Changing a nanobody against a MoaD/ThiS family protein

The surface covered by the nanobody, on a MoaD/ThiS family protein from Eubacteriales, combined several strands, a loop carrying two arginines, the helix after it and the C-terminal tail. Every structure and outcome described here was predicted, and none came from a binding measurement.

Target sequence: MALIRFLAPFNKITKVDSLQLDVKSIREMAGELVNIFGKEMDVILNKEGELSPGIVILVNRRNAHTLKGADTVLQEDSEVIIVPYIYGG

Starting nanobody sequence: QVKLEESGGGLVQAGGSLRLSCAASGSVHGINLMGWFRQAPGKEREFVADINVAYGDTYYADSVKGRFTIYRDNYKNTVYLQMNSLKPEDTAVYYCNALDVNLDKQYWGQGTQVTVSS

In silico complex, binder last:
Amino acid sequence: MALIRFLAPFNKITKVDSLQLDVKSIREMAGELVNIFGKEMDVILNKEGELSPGIVILVNRRNAHTLKGADTVLQEDSEVIIVPYIYGG
Amino acid sequence: QVKLEESGGGLVQAGGSLRLSCAASGSVHGINLMGWFRQAPGKEREFVADINVAYGDTYYADSVKGRFTIYRDNYKNTVYLQMNSLKPEDTAVYYCNALDVNLDKQYWGQGTQVTVSS
């Protein structure tokens, strides 16, 4: 399972700092987060289904935007860190 | 604790170039990502570019791609933003940002003004 970490202030929306999910891509993760936490997670993907430029997602400390974006593959024991590029912390 | 100091802003004519610098000091070993944001008057702060400290991967906003280049000095905790082919819409205060994911900390500089005249 992948470990999903929510950094501030995103963890105030989820009300948890982390969650383990059985997901195989960032796109699948984004869908499951909407199922769990509701439409506030819609900010992860844009209307075209691509990874939003306003969100940093680090997959094993690599920026998903430099990998395959929403199609970035998640492995067993992948660490995914979600940080909104919302300044002021 | 990390301190960020920006420099290199100024006034330049359209089509010109500037190089911004962001020097990081303090507990810098935990920084994962460094980057640049900008804020024009009356607008929200927007992403410009970032660089992965460990791997060197770079990412750019579409509005600056091909014109701006972010890079690190090999011996310094300093990140640069080379800005070429500047346009009046690039006018903004540019802020350096650093992210330490282990401490859940973001650090911001005080900003440097870039003004592009037509």
């Amino acid at each position: 399972m992948a470990l999903i970490r929510f950094l501030a202030p995103f963890n105030k929306i989820t009300k948890v700092d982390s969650l383990q999910l059985d997901v195989k891509s960032i796109r699948e993760m984004a869908g499951e987060l909407v199922n769990i936490f509701g439409k506030e997670m819609d900010v992860i993907l844009n209307k075209e289904g691509e990874l939003s430029p306003g969100i940093v997602i680090l997959v094993n400390r690599r920026n998903a935007h430099t990998l395959k974006g929403a199609d970035t593959v998640l492995q067993e024991d992948s660490e995914v860190i979600i940080v909104p590029y919302i300044y002021g912390g | 604790q990390v301190k960020l100091e920006e420099s290199g802003g100024g006034l330049v004519q359209a089509g010109g170039s500037l190089r911004l610098s962001c020097a990081a000091s303090g507990s810098v070993h935990g920084i994962n990502l460094m980057g640049w944001f900008r804020q024009a008057p009356g607008k929200e702060r927007e992403f410009v570019a970032d660089i992965n400290v460990a791997y060197g991967d770079t990412y750019y906003a579409d509005s600056v791609k091909g014109r701006f280049t972010i890079y690190r000095d090999n011996y310094k905790n300093t990140v640069y933003l080379q800005m070429n082919s500047l346009k009046p819409e690039d006018t903004a205060v540019y802020y350096c940002n650093a992210l330490d994911v282990n401490l859940d900390k973001q650090y911001w500089g005080q900003g440097t003004q870039v003004t592009v005249s037509s």

Numbering runs sequentially along each chain, without an antibody scheme. At the start, the binder's CDR2 lay along target residues Arg61 to Thr66, and its CDR3 reached Arg5, Leu7, Ile81 and Val83. Framework residues Phe37 and Phe47 rested against Tyr85 in the target's tail. Each step changed the binder and was compared with the working design, the highest-ranked sequence up to that point.

The first step, Y59S in CDR2, ranked worse. Binder Tyr59 had both leaned on and hydrogen-bonded to target His65. The serine variant could not be placed reliably, so any explanation is tentative, but serine may have been too short to reach the histidine.

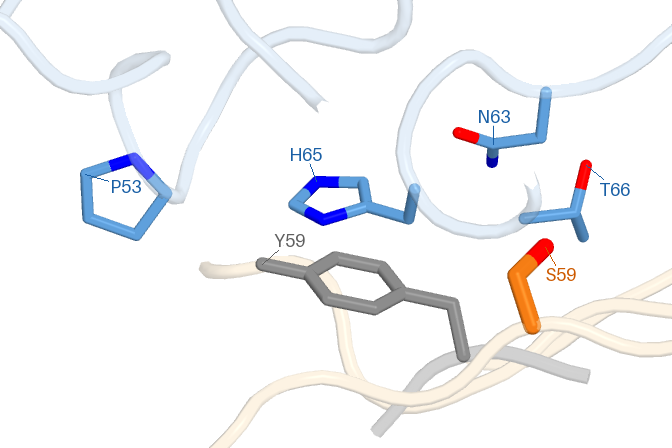
Y59S near target Pro53, Asn63, His65 and Thr66, with the old side chain gray, the new one orange and target residues blue. Each close-up shows one of several predicted models, with close polar atoms joined by dashes; the text goes by what most predictions agree on, which may be fewer bonds.

With Y59N, computed binding stayed about level. Asparagine gave up the hydrogen bond but still touched target His65, suggesting that contact with the histidine mattered more than bonding to it.

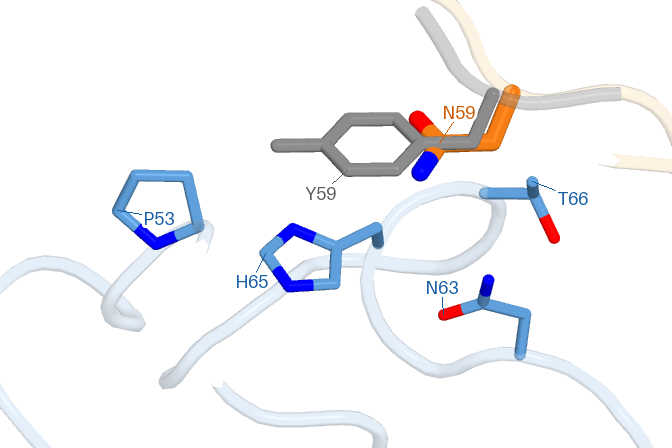
Y59N beside target Pro53, Asn63, His65 and Thr66.

D57A, also in CDR2, was predicted to bind far more weakly. Binder Asp57 had formed a salt bridge with target Arg62 and rested against Thr66. No dependable arrangement emerged for the variant, and the missing negative charge was the likely cause.

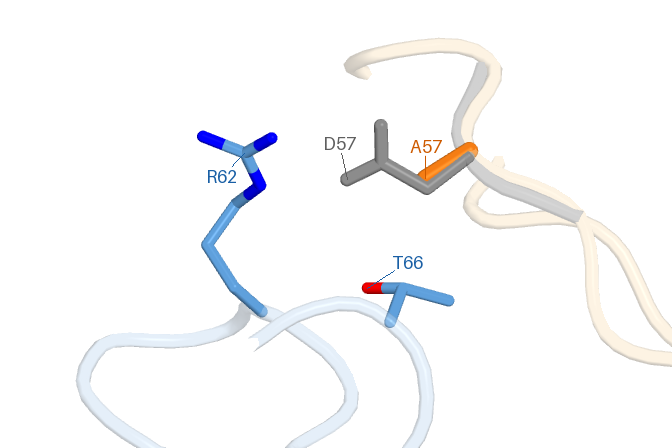
D57A superimposed on the earlier design's pose, with target Arg62 and Thr66.

In CDR3, D104P left the ranking essentially unchanged. Proline kept the aspartate's contact with target Leu7 but lost its hydrogen bond to the Ala8 backbone. Binder Val101 left Leu7, while binder Asn32 and Leu99 gained contacts, perhaps offsetting the losses.

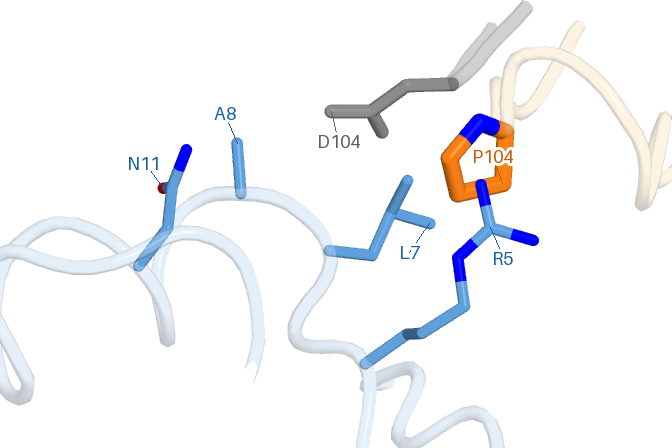
D104P with target Arg5, Leu7, Ala8 and Asn11.

The combination D50L+D57A+Q106W ranked far worse. Binder Asp50 had hydrogen-bonded to target Asn63 and Tyr85, and Gln106 had only grazed Val83 and Pro84. The new complex was too uncertain to interpret. Since D57A alone had already been very costly, this step said little about the other two changes.

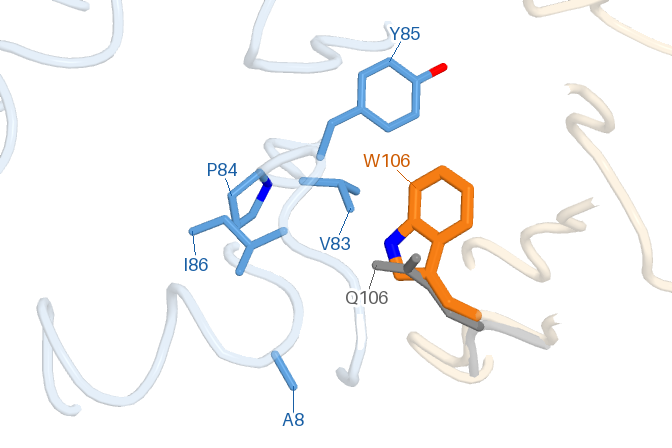
Q106W overlaid on the earlier design's pose, with target Ala8, Val83, Pro84, Tyr85 and Ile86.

L99D was predicted to bind about as well as the working design. Binder Leu99 had touched target Val83, whereas the aspartate formed a salt bridge with Arg61. The whole nanobody sat differently, however, so this was no simple exchange of one contact for another.

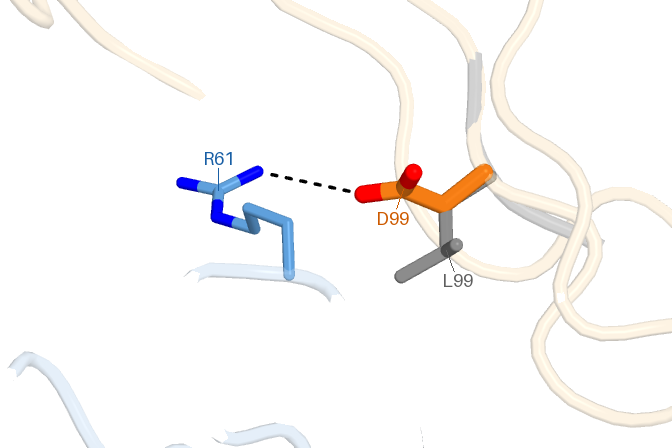
L99D and target Arg61, with the old binder superimposed on the new pose.

Computed binding went up with A54E. In CDR2, Ala54 had made no consistent contact, but the longer, negatively charged glutamate reached target Arg61 and formed a salt bridge. That pairing apparently outweighed the contacts that binder Val101 and Asn102 lost with the same arginine. This variant became the working design.

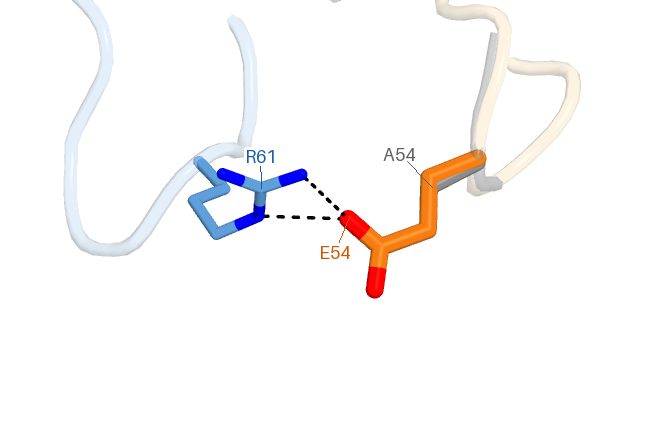
A54E next to target Arg61.

Next door, Y55E was predicted to destabilize the complex greatly. The ring of binder Tyr55 had lain against both target Arg61 and Arg62, but glutamate touched only Arg62. Binder Glu54 lost its salt bridge and Asp50 its hydrogen bond to target Tyr85, and new bonds from CDR3 did not compensate. An acid near arginines was evidently not enough, perhaps because the ring had helped position Arg61.

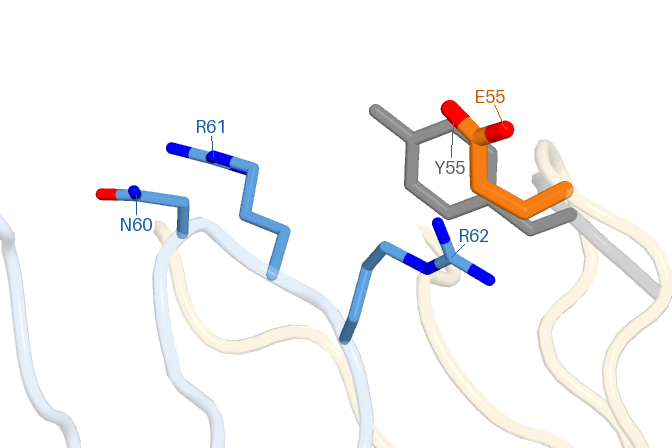
Y55E with target Asn60, Arg61 and Arg62.

D57E made no real difference to the ranking and was not kept. Glutamate preserved the salt bridge to target Arg62 and the contact with Thr66, adding a hydrogen bond to the latter. Set beside D57A, this suggested that charge mattered more here than length.

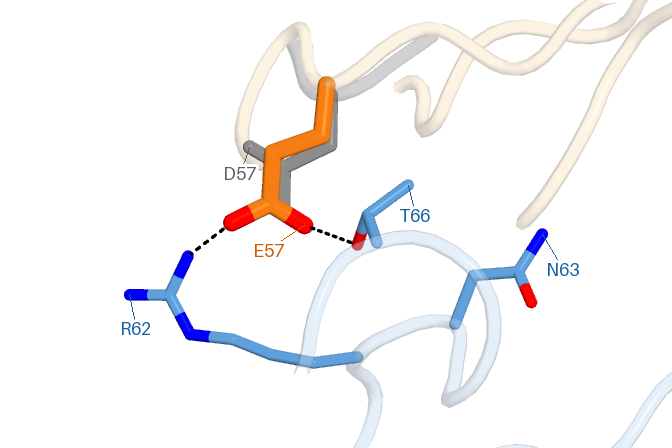
D57E with target Arg62, Asn63 and Thr66.

Y55W was predicted to bind worse. Like glutamate, tryptophan kept the tyrosine's contact with target Arg62 but lost the one with Arg61. Its larger ring system may have fitted poorly against the pair.

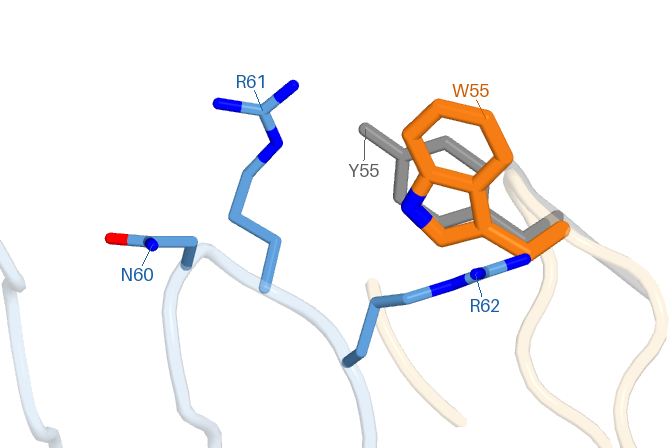
Y55W beside target Asn60, Arg61 and Arg62.

For D104L, computed binding held roughly steady. Leucine traded the hydrogen bond to target Ala8 for contact spanning Arg5, Leu7 and Ile81. Meanwhile binder Val101 lost its Leu7 contact and its backbone hydrogen bond to Arg5, so gains and losses may have cancelled.

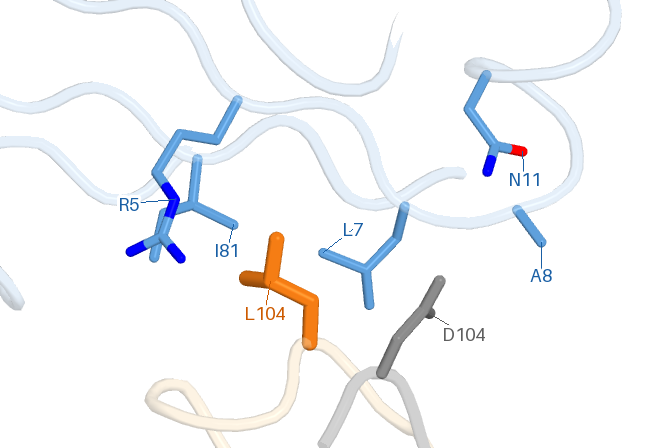
D104L among target Arg5, Leu7, Ala8, Asn11 and Ile81.

N97I, at the base of CDR3, was predicted to bind more tightly. Asn97 had no lasting partner, whereas isoleucine settled against target Tyr85, probably extending the nonpolar cover that the framework gave this ring. Binder Val101 also gained target Leu58 while losing its backbone bond to Arg5. N97I joined A54E in the working design.

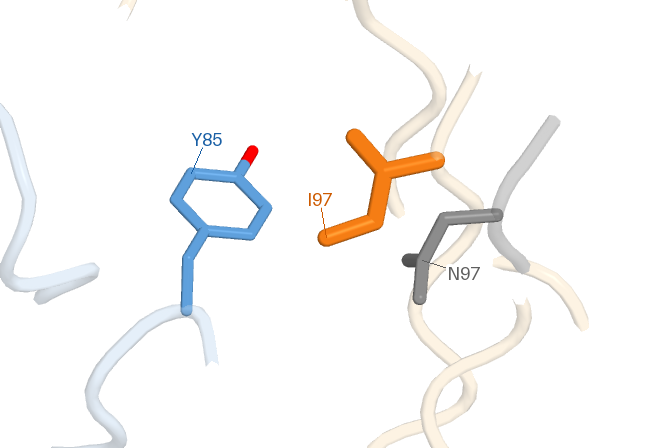
N97I beside target Tyr85.

L33M+D57E+Y59F ranked better. In CDR1, binder Leu33 had touched target Val56, and methionine met Asn63 instead. Glu57 again held target Arg62 and hydrogen-bonded to Thr66. Phe59 kept the tyrosine's contacts with target Pro53 and His65, without the hydrogen bond. D57E had been neutral in an earlier background and the others were never tried alone, so no single change could take the credit. All three were carried forward.

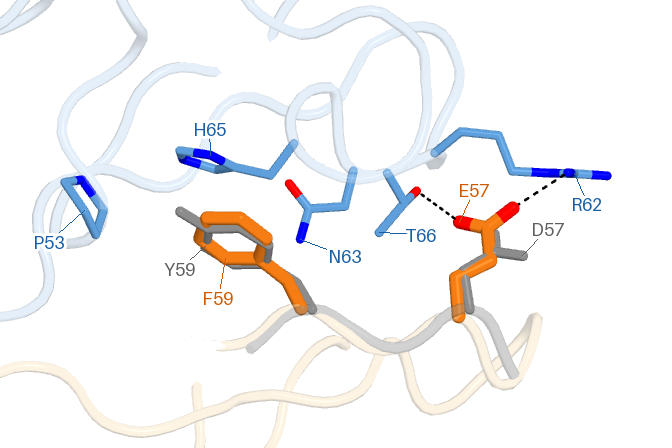
Y59F and D57E with target Pro53, Arg62, Asn63, His65 and Thr66.

Computed binding fell sharply with M33T+I97Y+D104W. Thr33 lost target Asn63 and only brushed Leu58, while Tyr97 still touched Tyr85. Trp104 gave up the Ala8 hydrogen bond and spread across target Arg5, Leu7, Glu79 and Ile81. Elsewhere, binder Arg45 left target Tyr87, and binder Tyr55 lost a hydrogen bond to Arg61. The added bulk may have disturbed the fit, but the changes could not be separated.

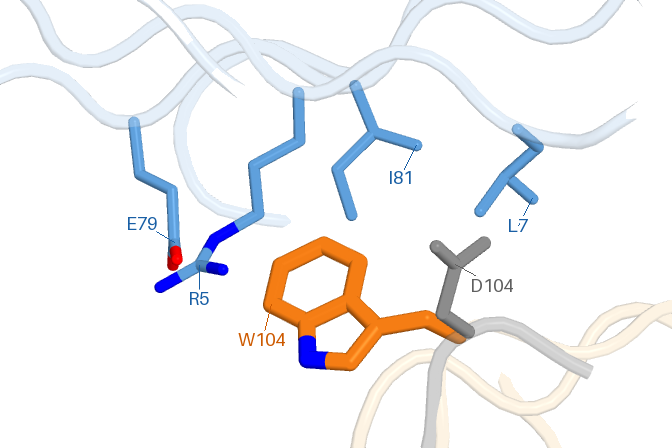
D104W with target Arg5, Leu7, Glu79 and Ile81, the old binder overlaid on the new pose.

Y55T+V101I+Q106Y was predicted to bind much worse. Thr55 held neither target arginine. Ile101 kept target Ile81, exchanged Leu7 for Arg61 and bonded through its backbone to Arg5. Binder Gln106 had by now been hydrogen-bonding to the backbone of target Pro84 and Ile86; tyrosine kept the first bond and reached Ala8 and Gly88. Binder Phe47 and Asp50, though, lost their contact and hydrogen bond, respectively, with target Tyr85. Removing the ring at 55 was a plausible contributor, although this step did not isolate it.

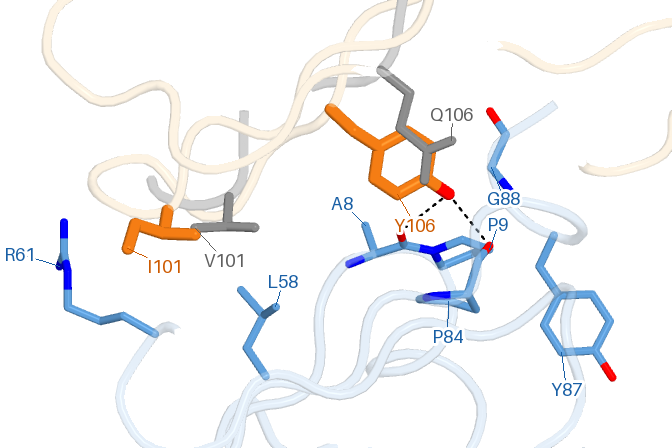
Q106Y and V101I with target Ala8, Pro9, Leu58, Arg61, Pro84, Tyr87 and Gly88.

Y55F ranked about the same as the working design. Phenylalanine could not make the tyrosine's hydrogen bond to target Arg61, yet it still lay against both arginines. The ring's shape therefore seemed more important than its hydroxyl. Tyr55 stayed.

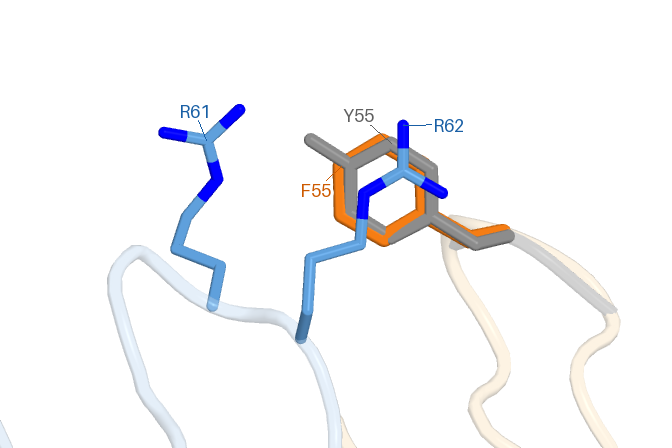
Y55F against target Arg61 and Arg62.

D50I+T58L+F59Y was predicted to destabilize the complex severely. Binder Asp50 had hydrogen-bonded to target Tyr85, Thr58 had only skimmed Thr66, and Phe59 had touched Pro53 and His65. The variant's placement was unreliable. Tyrosine at 59 had been tolerated earlier, making the loss of Asp50 a reasonable but unproven suspect.

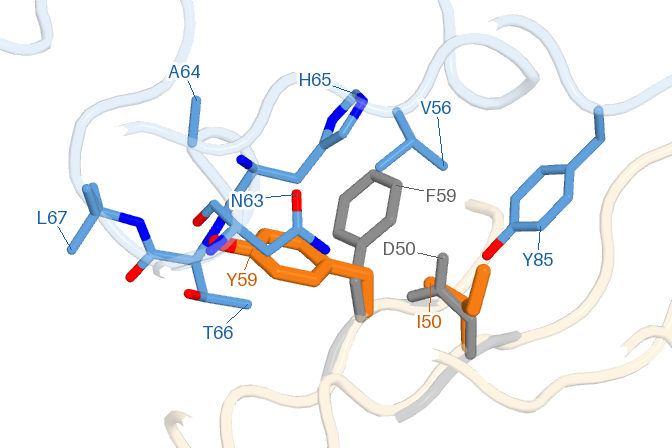
F59Y and D50I superimposed on the earlier design's pose, with target Val56, Asn63, Ala64, His65, Thr66, Leu67 and Tyr85.

The best design overall carried L33M+A54E+D57E+Y59F+N97I. It ranked far better than the starting nanobody, and its interface was predicted with confidence.

Final nanobody sequence: QVKLEESGGGLVQAGGSLRLSCAASGSVHGINMMGWFRQAPGKEREFVADINVEYGETFYADSVKGRFTIYRDNYKNTVYLQMNSLKPEDTAVYYCIALDVNLDKQYWGQGTQVTVSS

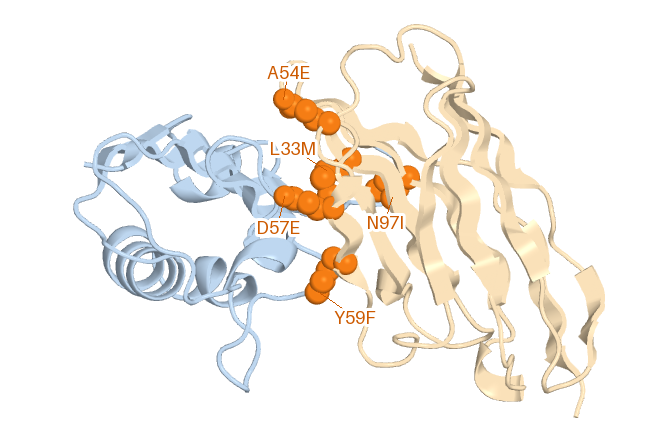
The whole final complex, with the target pale blue, the binder pale orange and side chains that differ from the start shown as orange spheres.

For this target, the predictions favored an acid for each arginine of the loop: glutamate at binder position 54 for Arg61, and aspartate or glutamate at 57 for Arg62. Position 55 did best with tyrosine or phenylalanine lying against both. Position 59 seemed to need enough reach to touch target His65, with the hydrogen bond optional.

At the tail, the predictions favored surrounding target Tyr85 with binder Phe37, Phe47 and Ile97, with Asp50 supplying a hydrogen bond. Binder Leu99 and Val101 covered nonpolar residues of the target's strands and nearby Leu7, while position 104 accepted aspartate, proline or leucine.

The predictions argued against alanine at 57, serine at 59, and glutamate or tryptophan at 55. Hydrophobic replacements for Asp50 and large aromatics at 97, 104 or 106 also called for caution, although these appeared only in combinations, which left their individual costs unknown.